The binder covers a patch on a Phytophthora protein-ADP-ribose hydrolase that runs from an exposed loop, carrying phenylalanine, proline and threonine, onto a helical stretch where small nonpolar residues sit among arginines and histidines. It meets this surface with two helices and their connecting loop.

Target sequence: LPHSSKDARGFEQIALWKGDITTLKTTAIVNAANSALLGCFQPTHKCIDNVIHCMAGPRLRAACHDIMSRQAHEESTGNAQITPGFALPAQYVLHTVGPQLRRGSKPSGAERDQLQSCYTKSLDLLLETVSSSKQEENVSVAFPCISTGLFAFPSDEAVPIAVDSVLEWLATHEDETRGWKVVFNTFLKKDYDLYKTYIE

Starting binder: SEEEEEAAEYLFRPKINEMREAKRLAKEGEFTREQVEHYLEYARGFFSELRKYVKNEELLEEYEELLKEIEELL

Computed backbone of the complex, before any changes:
């Protein structure tokens, strides 16, 4: 849970930002992907998956295809994969598959765990990547609102999971992640306000 | 709806730019035949959805012509 002192672990490491995630020059940005890592086929939604693929360029699609071909099965909900960022300012893209709910339904315990896993598995993978490549200085990562768009996870329930999962993860990885920055990126003002209210 | 058309038109130019880069990579030999075929499978599927919402025939023709140009590189 949040710690209110000046020495509170994790709170100084999170930030909230409203804007286009594809413009961020972070170590990584997170993509809300589908289980096939194919990019979004829905031209009628400004889904982040579409924007990330378009801005990264077609090499991102090729990299995702290579991963899925080697894996030979769809990506499980709550898991993550990593690719280079290609034409993005960010060095990497972390592709995570969030739970997909029927619109208007309440998230189950399993769906809450899957959403939490999106954050923790992405952070695990980033840590592994920067450690093995010795890029451990000034690590930063930006998370979009996972599952709250087309996947219908209620934003007011997703925000606490996102924030608490990241803070708990940072607290248990304090030595390895000192100086990391985790950005919660929002596109809609209502989502920004939900994060702001919960964090403050 | 009008919002669906707006979103489709918003994504159109970025998709065309992505396709042009895919064509360049194929032409310069930086994409393998398999990578080009995979990209085309996605691009055809996206076009199939896109044409349901975009009313501007010139934009649809631009997309389809680019698809054919990439197919010709195979």
């Amino acid at each position: 849970l949040p710690h209110s002192s000046k020495d509170a672990r994790g709170f100084e490491q999170i930030a909230l930002w409203k804007g286009d995630i594809t413009t961020l020059k972070t170590t990584a940005i997170v993509n809300a992907a589908n289980s096939a890592l194919l990019g979004c086929f829905q031209p009628t939604h400004k889904c982040i998956d579409n924007v990330i693929h378009c801005m990264a360029g077609p090499r991102l699609r090729a990299a995702c295809h290579d991963i899925m071909s080697r894996q030979a099965h769809e990506e499980s909900t709550g898991n993550a994969q990593i690719t280079p960022g290609f034409a993005l300012p960010a060095q990497y893209v972390l592709h995570t598959v969030g739970p997909q709910l029927r619109r208007g339904s309440k998230p189950s315990g399993a769906e809450r765990d899957q959403l939490q896993s999106c954050y923790t598995k992405s952070l695990d993978l980033l840590l592994e990547t920067v450690s093995s490549s010795k890029q451990e200085e000034n690590v930063s990562v930006a998370f979009p609102c996972i599952s709250t768009g087309l996947f219908a996870f209620p934003s007011d329930e997703a925000v606490p999971i996102a924030v608490d999962s990241v803070l708990e993860w940072l607290a248990t990885h304090e030595d390895e992640t000192r100086g990391w920055k985790v950005v919660f990126n929002t596109f809609l003002k209502k989502d920004y306000d939900l994060y702001k209210t919960y964090i403050e | 709806s009008e919002e669906e058309e707006e979103a489709a038109e918003y994504l159109f130019r970025p998709k065309i730019n992505e396709m042009r880069e895919a064509k360049r990579l194929a032409k310069e030999g930086e994409f393998t035949r398999e990578q080009v075929e995979h990209y085309l499978e996605y691009a055809r599927g996206f076009f199939s959805e896109l044409r349901k919402y975009v009313k501007n025939e010139e934009l649809l023709e631009e997309y389809e012509e680019l698809l054919k140009e990439i197919e010709e590189l195979l």

Every structure and binding effect here is a computational judgment of a predicted interface, and none is measured. Mutations are always in the binder, and each mutant is built on and compared with the incumbent, the best design so far.

The first mutant changes Glu49 to Lys in helix 2, where the glutamate rests against target Pro43. Predicted binding is unaffected. The lysine keeps that contact and adds a hydrogen bond to the backbone of target Phe41, so the sign of the charge seems unimportant here. The starting design remains the incumbent.

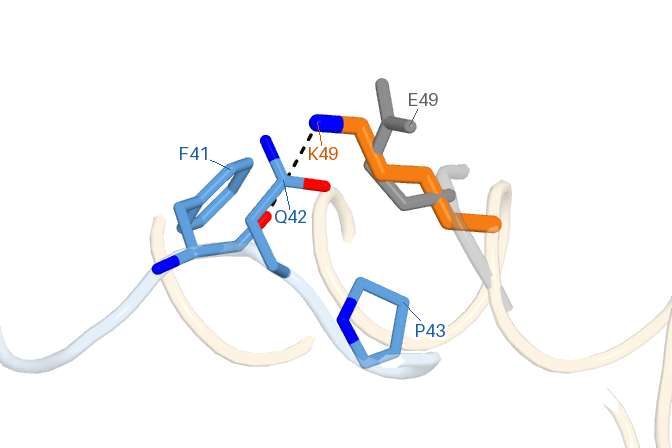
Glu49 to Lys beside target Phe41, Gln42 and Pro43, with the old side chain gray, the new one orange and target residues blue. Dashes in these pictures mark polar contacts in a single prediction; some don't hold up in repeat predictions, and the text doesn't count them.

Phe31, in the connecting loop, lies against target Pro58, Arg59 and Ala62. Introduced into this binder, Phe31 to Met is a setback for predicted binding. Methionine reaches only Pro58, suggesting that a flexible chain cannot cover this patch as the flat ring does.

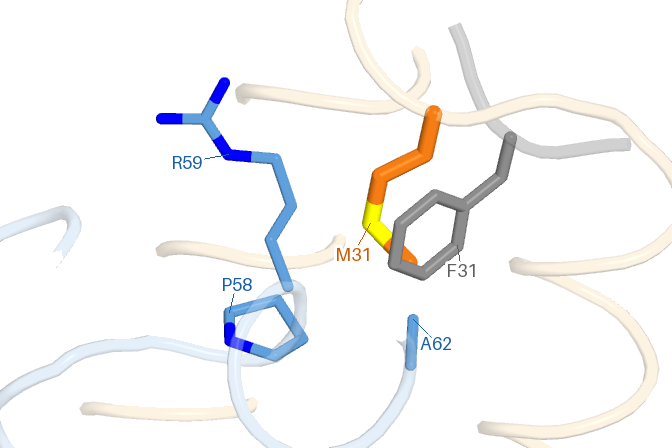
Phe31 to Met with target Pro58, Arg59 and Ala62.

The next mutant combines Tyr10 to Phe, His38 to Trp and Tyr42 to Phe. Tyr10 in helix 1 touches target Lys46. In helix 2, His38 hydrogen-bonds to target His65, while Tyr42 lies against target Phe41 and Arg61 and hydrogen-bonds to Asn50, Arg61 and the Cys40 backbone. Modelled binding is preserved. Phe42 loses those bonds, while Phe10 adds target Val51 and Trp38 adds target Leu38 and Arg61. Gains may offset losses, and none of the three is kept.

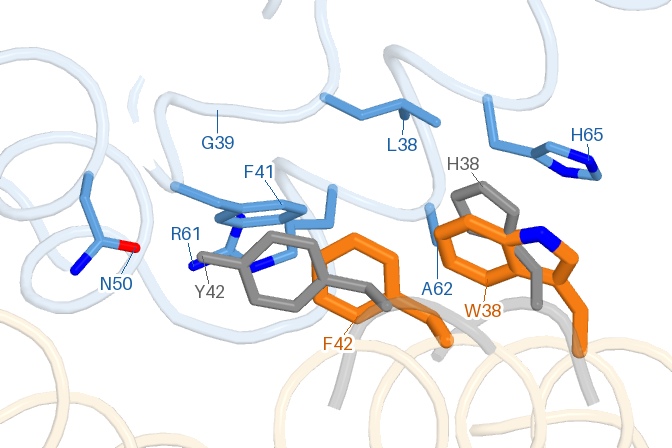
Tyr42 to Phe and His38 to Trp near target Leu38, Phe41, Asn50, Arg61 and His65.

Tyr42 to Leu removes both the ring and the hydrogen-bonding hydroxyl. This form is predicted to grip the target less tightly. Leucine still touches target Phe41 and Arg61 but makes no hydrogen bonds. Since phenylalanine lacks them too, the ring's shape may be the more important loss.

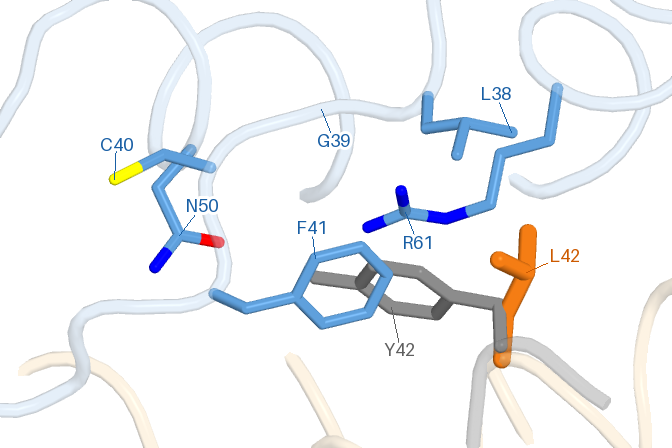
Tyr42 to Leu among target Cys40, Phe41, Asn50 and Arg61.

Glu4 to Tyr, Gly45 to Pro and Glu49 to Gln all face the target loop: Glu4 touches target Thr44, Gly45 grazes Phe41 and Glu49 meets Pro43. With these mutations, the binder is expected to bind as before. Tyr4 and Gln49 keep the same partners and Pro45 has no lasting contact, so the interface apparently gains little. The incumbent stands.

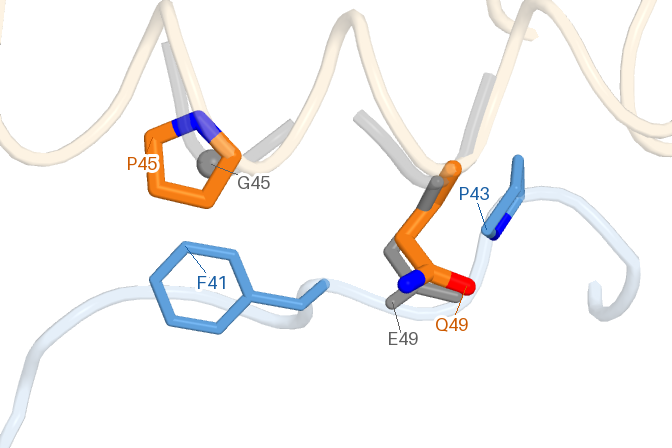
Glu49 to Gln and Gly45 to Pro beside target Phe41 and Pro43.

Gln35 in helix 2 sits against target Ala62. With Gln35 to Phe, predicted binding improves. The ring spans target Arg61, Ala62 and His65, and binder Pro14 picks up target Met55. A broad nonpolar face probably suits the alanine methyl and the flat side chains around it better than a polar amide does. This mutant becomes the incumbent.

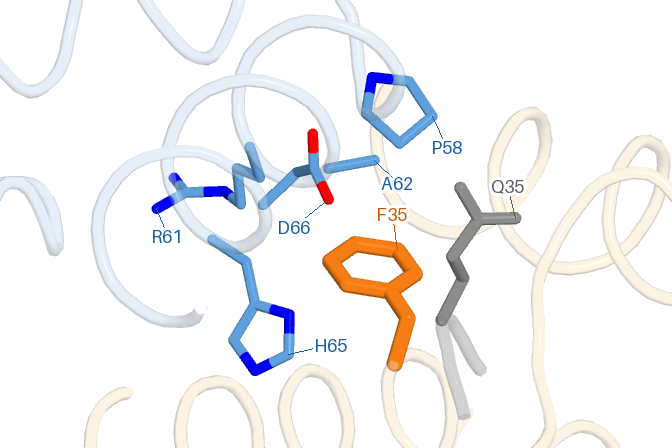
Gln35 to Phe with target Arg61, Ala62 and His65.

Tyr10 to Phe now comes alone, at the position touching target Lys46. It is a neutral change for predicted binding. The ring keeps that contact, so the hydroxyl looks dispensable, and the incumbent retains Tyr10.

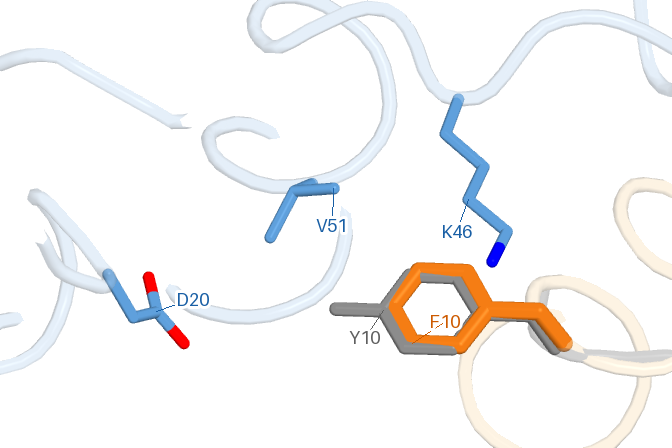
Tyr10 to Phe near target Asp20, Lys46 and Val51.

Ala8 to Leu, Glu18 to Lys and Glu21 to Thr all fall in helix 1. Ala8 shares a backbone hydrogen bond with target Pro43, both glutamates touch target Pro58, and Glu18 forms a salt bridge with target Arg61. Computed binding is greatly diminished. No reliable bound arrangement emerges, so new contacts cannot be read. Placing lysine opposite an arginine is a plausible cause, though the other two mutations may contribute.

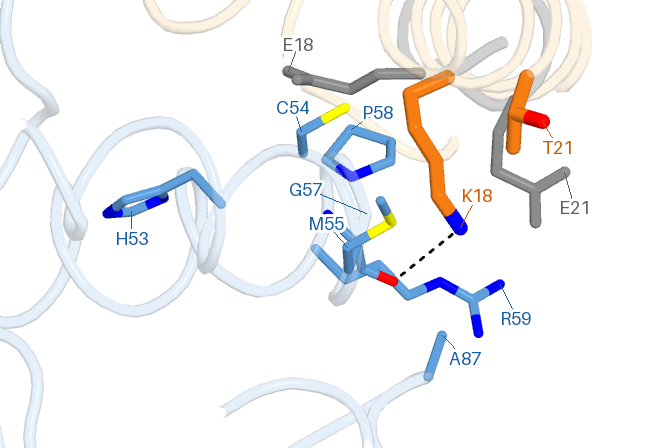
Glu18 to Lys and Glu21 to Thr with target Cys54, Gly57, Pro58 and Arg59.

Another mutant joins Lys15 to Met, His38 to Phe and Leu50 to Ser. Lys15 in helix 1 touches target Cys54 and lies near the positive Arg61. In helix 2, His38 meets target Leu38 and His65, and Leu50 meets target Pro43. Once these are adopted, the binder is predicted to bind more tightly. Met15 and Phe38 keep their predecessors' packing, Ser50 only brushes Pro43, and binder Tyr42 regains its bond to the target Cys40 backbone. Relief of charge repulsion is a reasonable explanation, but no mutant isolates it. All three enter the incumbent.

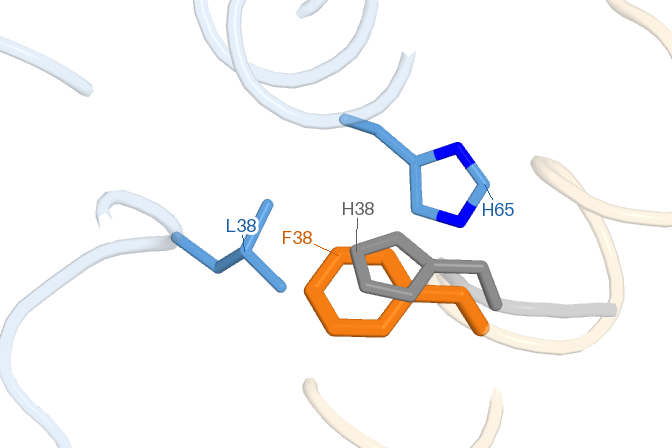
His38 to Phe beside target Leu38 and His65.

Next come Leu11 to Gln, Phe35 to Gln and Tyr42 to Phe. Leu11 in helix 1 contacts target Pro43 and Asn50, Phe35 covers the patch around target Ala62, and Tyr42 holds its hydrogen bonds. Predicted binding suffers. Gln11 bonds to the backbone of target Gln42, Pro43 and His45, but Gln35 hardly reaches the target and Phe42 keeps only its packing. Undoing the earlier gain at position 35 probably explains at least part of this.

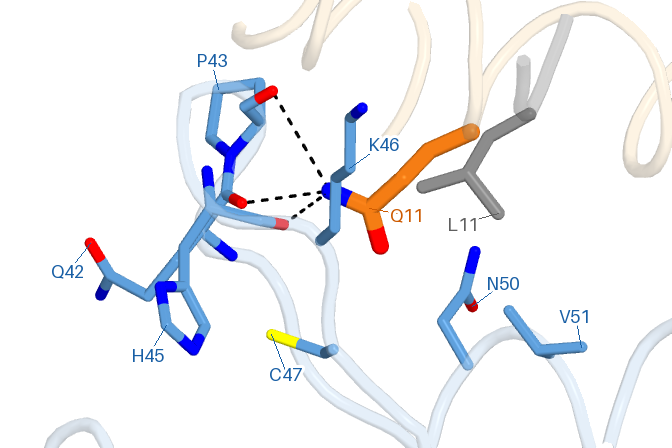
Leu11 to Gln with target Gln42, Pro43, His45 and Asn50.

Glu3 to Ala, Glu30 to Lys and Phe35 to Leu alter a faint contact with target Thr44, a salt bridge from the binder loop to target Arg59, and the ring over target Ala62. Together they are a predicted setback. Ala3 and Lys30 make no stable contact, and Leu35 holds Ala62 but loses Arg61 and His65. The broken salt bridge and the smaller side chain could each be responsible.

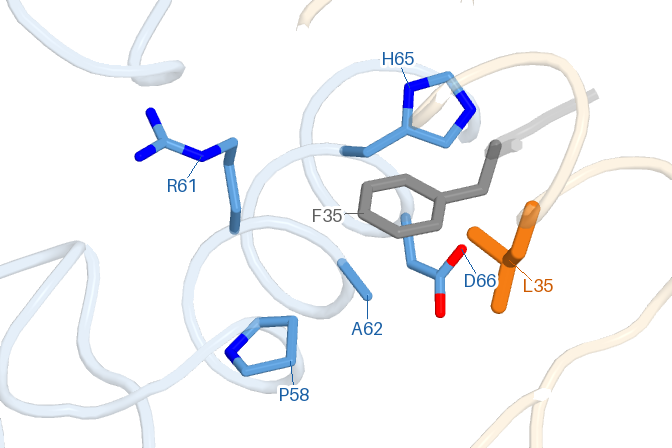
Phe35 to Leu near target Arg61, Ala62 and His65.

The following mutant carries Ala7 to Ile, Leu11 to Met and Tyr42 to Phe. Ala7 in helix 1 touches target Thr44 and His45, Leu11 meets target Pro43 and Asn50, and Tyr42 rests on target Phe41 and Arg61. Modelled binding is preserved. Ile7 extends to target Lys46, Met11 shifts to target Lys46, Asn50 and Val51, and Phe42 packs without hydrogen bonds. Nonpolar replacements seem tolerated here, but none is carried forward.

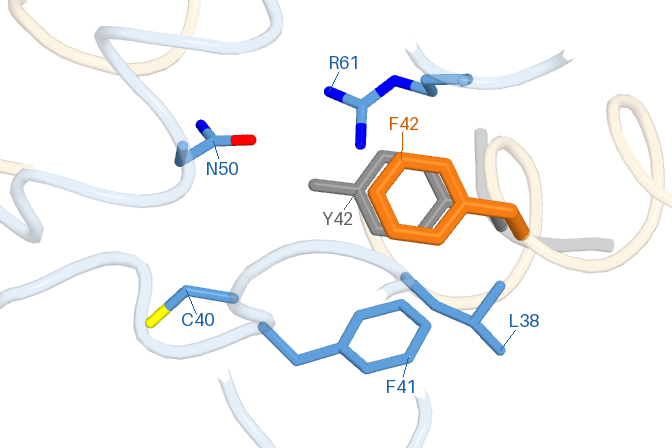
Tyr42 to Phe among target Cys40, Phe41, Asn50 and Arg61.

Ala7 to Thr and Tyr42 to Phe revisit two of those sites, alongside Ala22 to Leu, which faces target Pro58 from helix 1. This form is expected to grip just as tightly. Thr7 adds target Lys46, Leu22 stays on Pro58, and Phe42 again keeps its packing, which supports the idea that the ring matters more than the hydroxyl. The incumbent is unchanged.

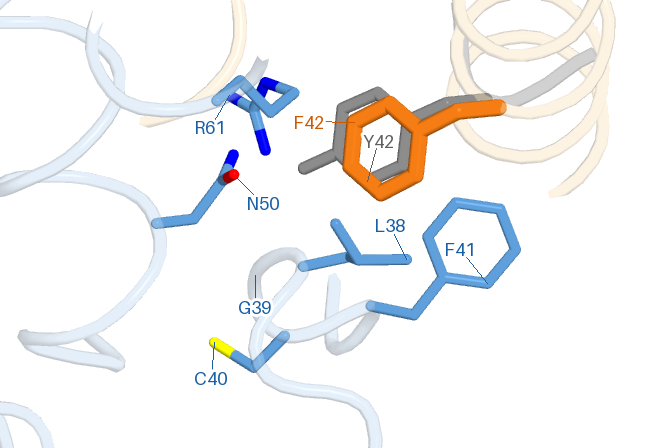
Tyr42 to Phe with target Leu38, Gly39, Cys40, Phe41, Asn50 and Arg61.

Glu18 to Tyr, Tyr39 to Ala and Tyr53 to Thr replace the salt bridge partner of target Arg61 and two helix 2 rings, which touch target Arg61 and Thr44 respectively. With them, the binder is predicted to bind more loosely. Tyr18 adds target His53 and hydrogen-bonds to Arg61, but the charge pairing is gone, Ala39 loses contact and Thr53 scarcely reaches Thr44. Binder Tyr42 also loses its bond to Arg61, so poorer support for that arginine is a likely factor.

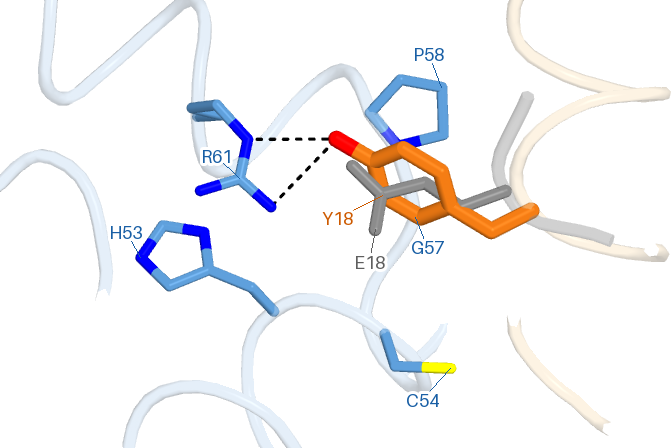
Glu18 to Tyr beside target His53, Cys54, Gly57, Pro58 and Arg61.

Ala7 to Ile, on its own, enlarges the residue against target Thr44 and His45. Computed binding is unaffected. Isoleucine reaches target Lys46, but binder Glu6 loses its salt bridge to that lysine, possibly an even trade. Ala7 stays.

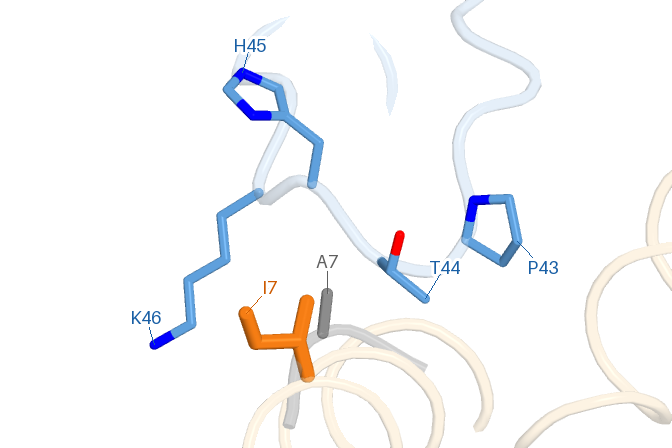
Ala7 to Ile with target Pro43, Thr44, His45 and Lys46.

Leu11 to Tyr, Phe35 to Tyr and Phe38 to Tyr put hydroxyl-bearing rings at three nonpolar positions, facing target Pro43 and Asn50, the Ala62 patch, and target Leu38 and His65. The combination is a large setback for predicted binding. Tyr11 moves to target His45, Lys46 and Val51, Tyr35 bonds to the Ala62 backbone but loses Arg61, and Tyr38 keeps the same partners. Binder Ala7, Tyr10 and Phe31 also shed contacts, so the extra bulk may disturb the fit, though no single mutation can be blamed.

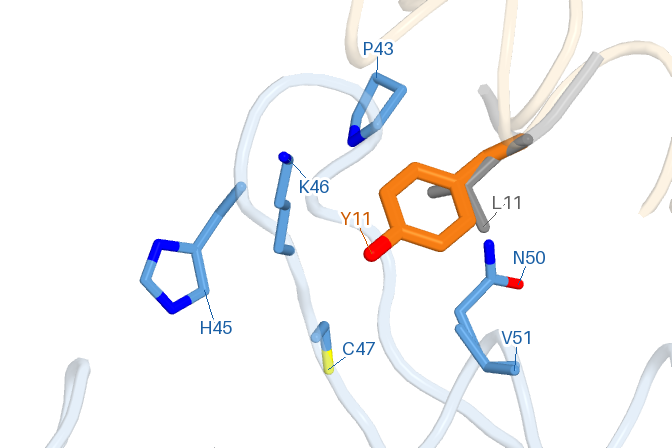
Leu11 to Tyr near target Pro43, His45, Lys46, Asn50 and Val51.

Phe31 to Trp enlarges the loop ring that covers target Pro58, Arg59 and Ala62. Modelled binding is diminished. Tryptophan keeps Pro58 and Ala62 but misses Arg59, and binder Glu30 stops packing against that arginine. Methionine also missed it, which suggests a site that selects for phenylalanine's shape.

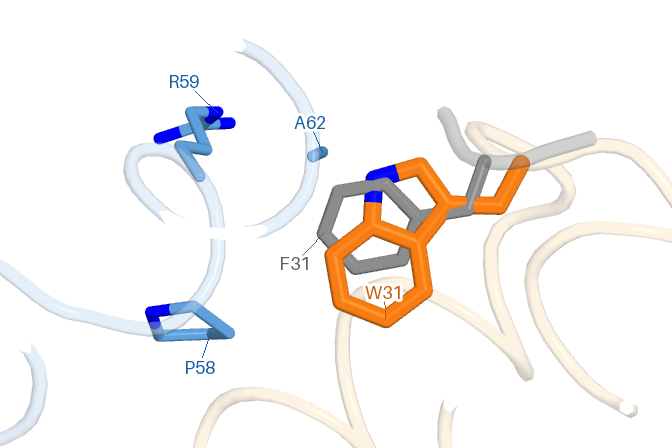
Phe31 to Trp with target Pro58, Arg59 and Ala62.

The best design overall carries Gln35 to Phe together with Lys15 to Met, His38 to Phe and Leu50 to Ser. It is predicted to bind far better than the start, with a confidently modelled interface.

Final binder: SEEEEEAAEYLFRPMINEMREAKRLAKEGEFTREFVEFYLEYARGFFSESRKYVKNEELLEEYEELLKEIEELL

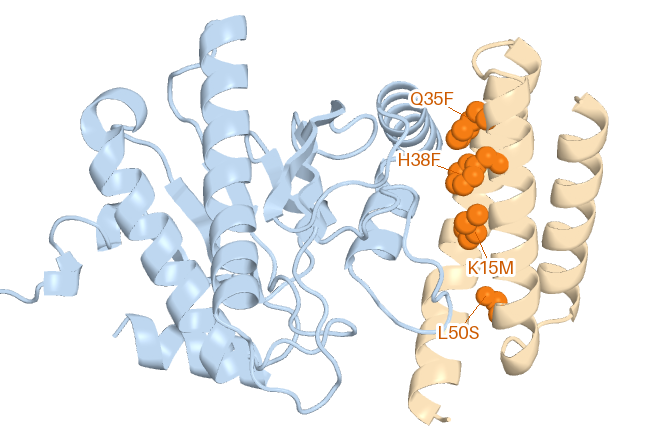
The final complex, with the target pale blue, the binder pale orange and side chains that differ from the start as orange spheres.

For this target, the predictions favor phenylalanine at binder positions 31 and 35, covering the target helix from Pro58 to His65. Both choices are supported by single mutations. They also favor an aromatic ring at binder position 42 against target Phe41 and Arg61, with tyrosine retained and phenylalanine tolerated in several combinations.

Around the target's arginines, the favored binder has Glu18 paired with Arg61, Glu30 paired with Arg59, Tyr39 against Arg61 and an uncharged Met15 nearby, while Phe38 lies against target Leu38 and His65. That evidence comes from combined mutations and is less certain. Along the target loop, binder positions 4, 7, 10 and 49 accept substitutions without predicted gain, and position 11 accommodates leucine or methionine.

The predictions argue against methionine or tryptophan at binder position 31 and leucine at 42. More tentatively, they disfavor lysine facing the target's arginines, trimming the rings at 39 and 53 while giving up Glu18, and placing tyrosines at 11, 35 and 38 together.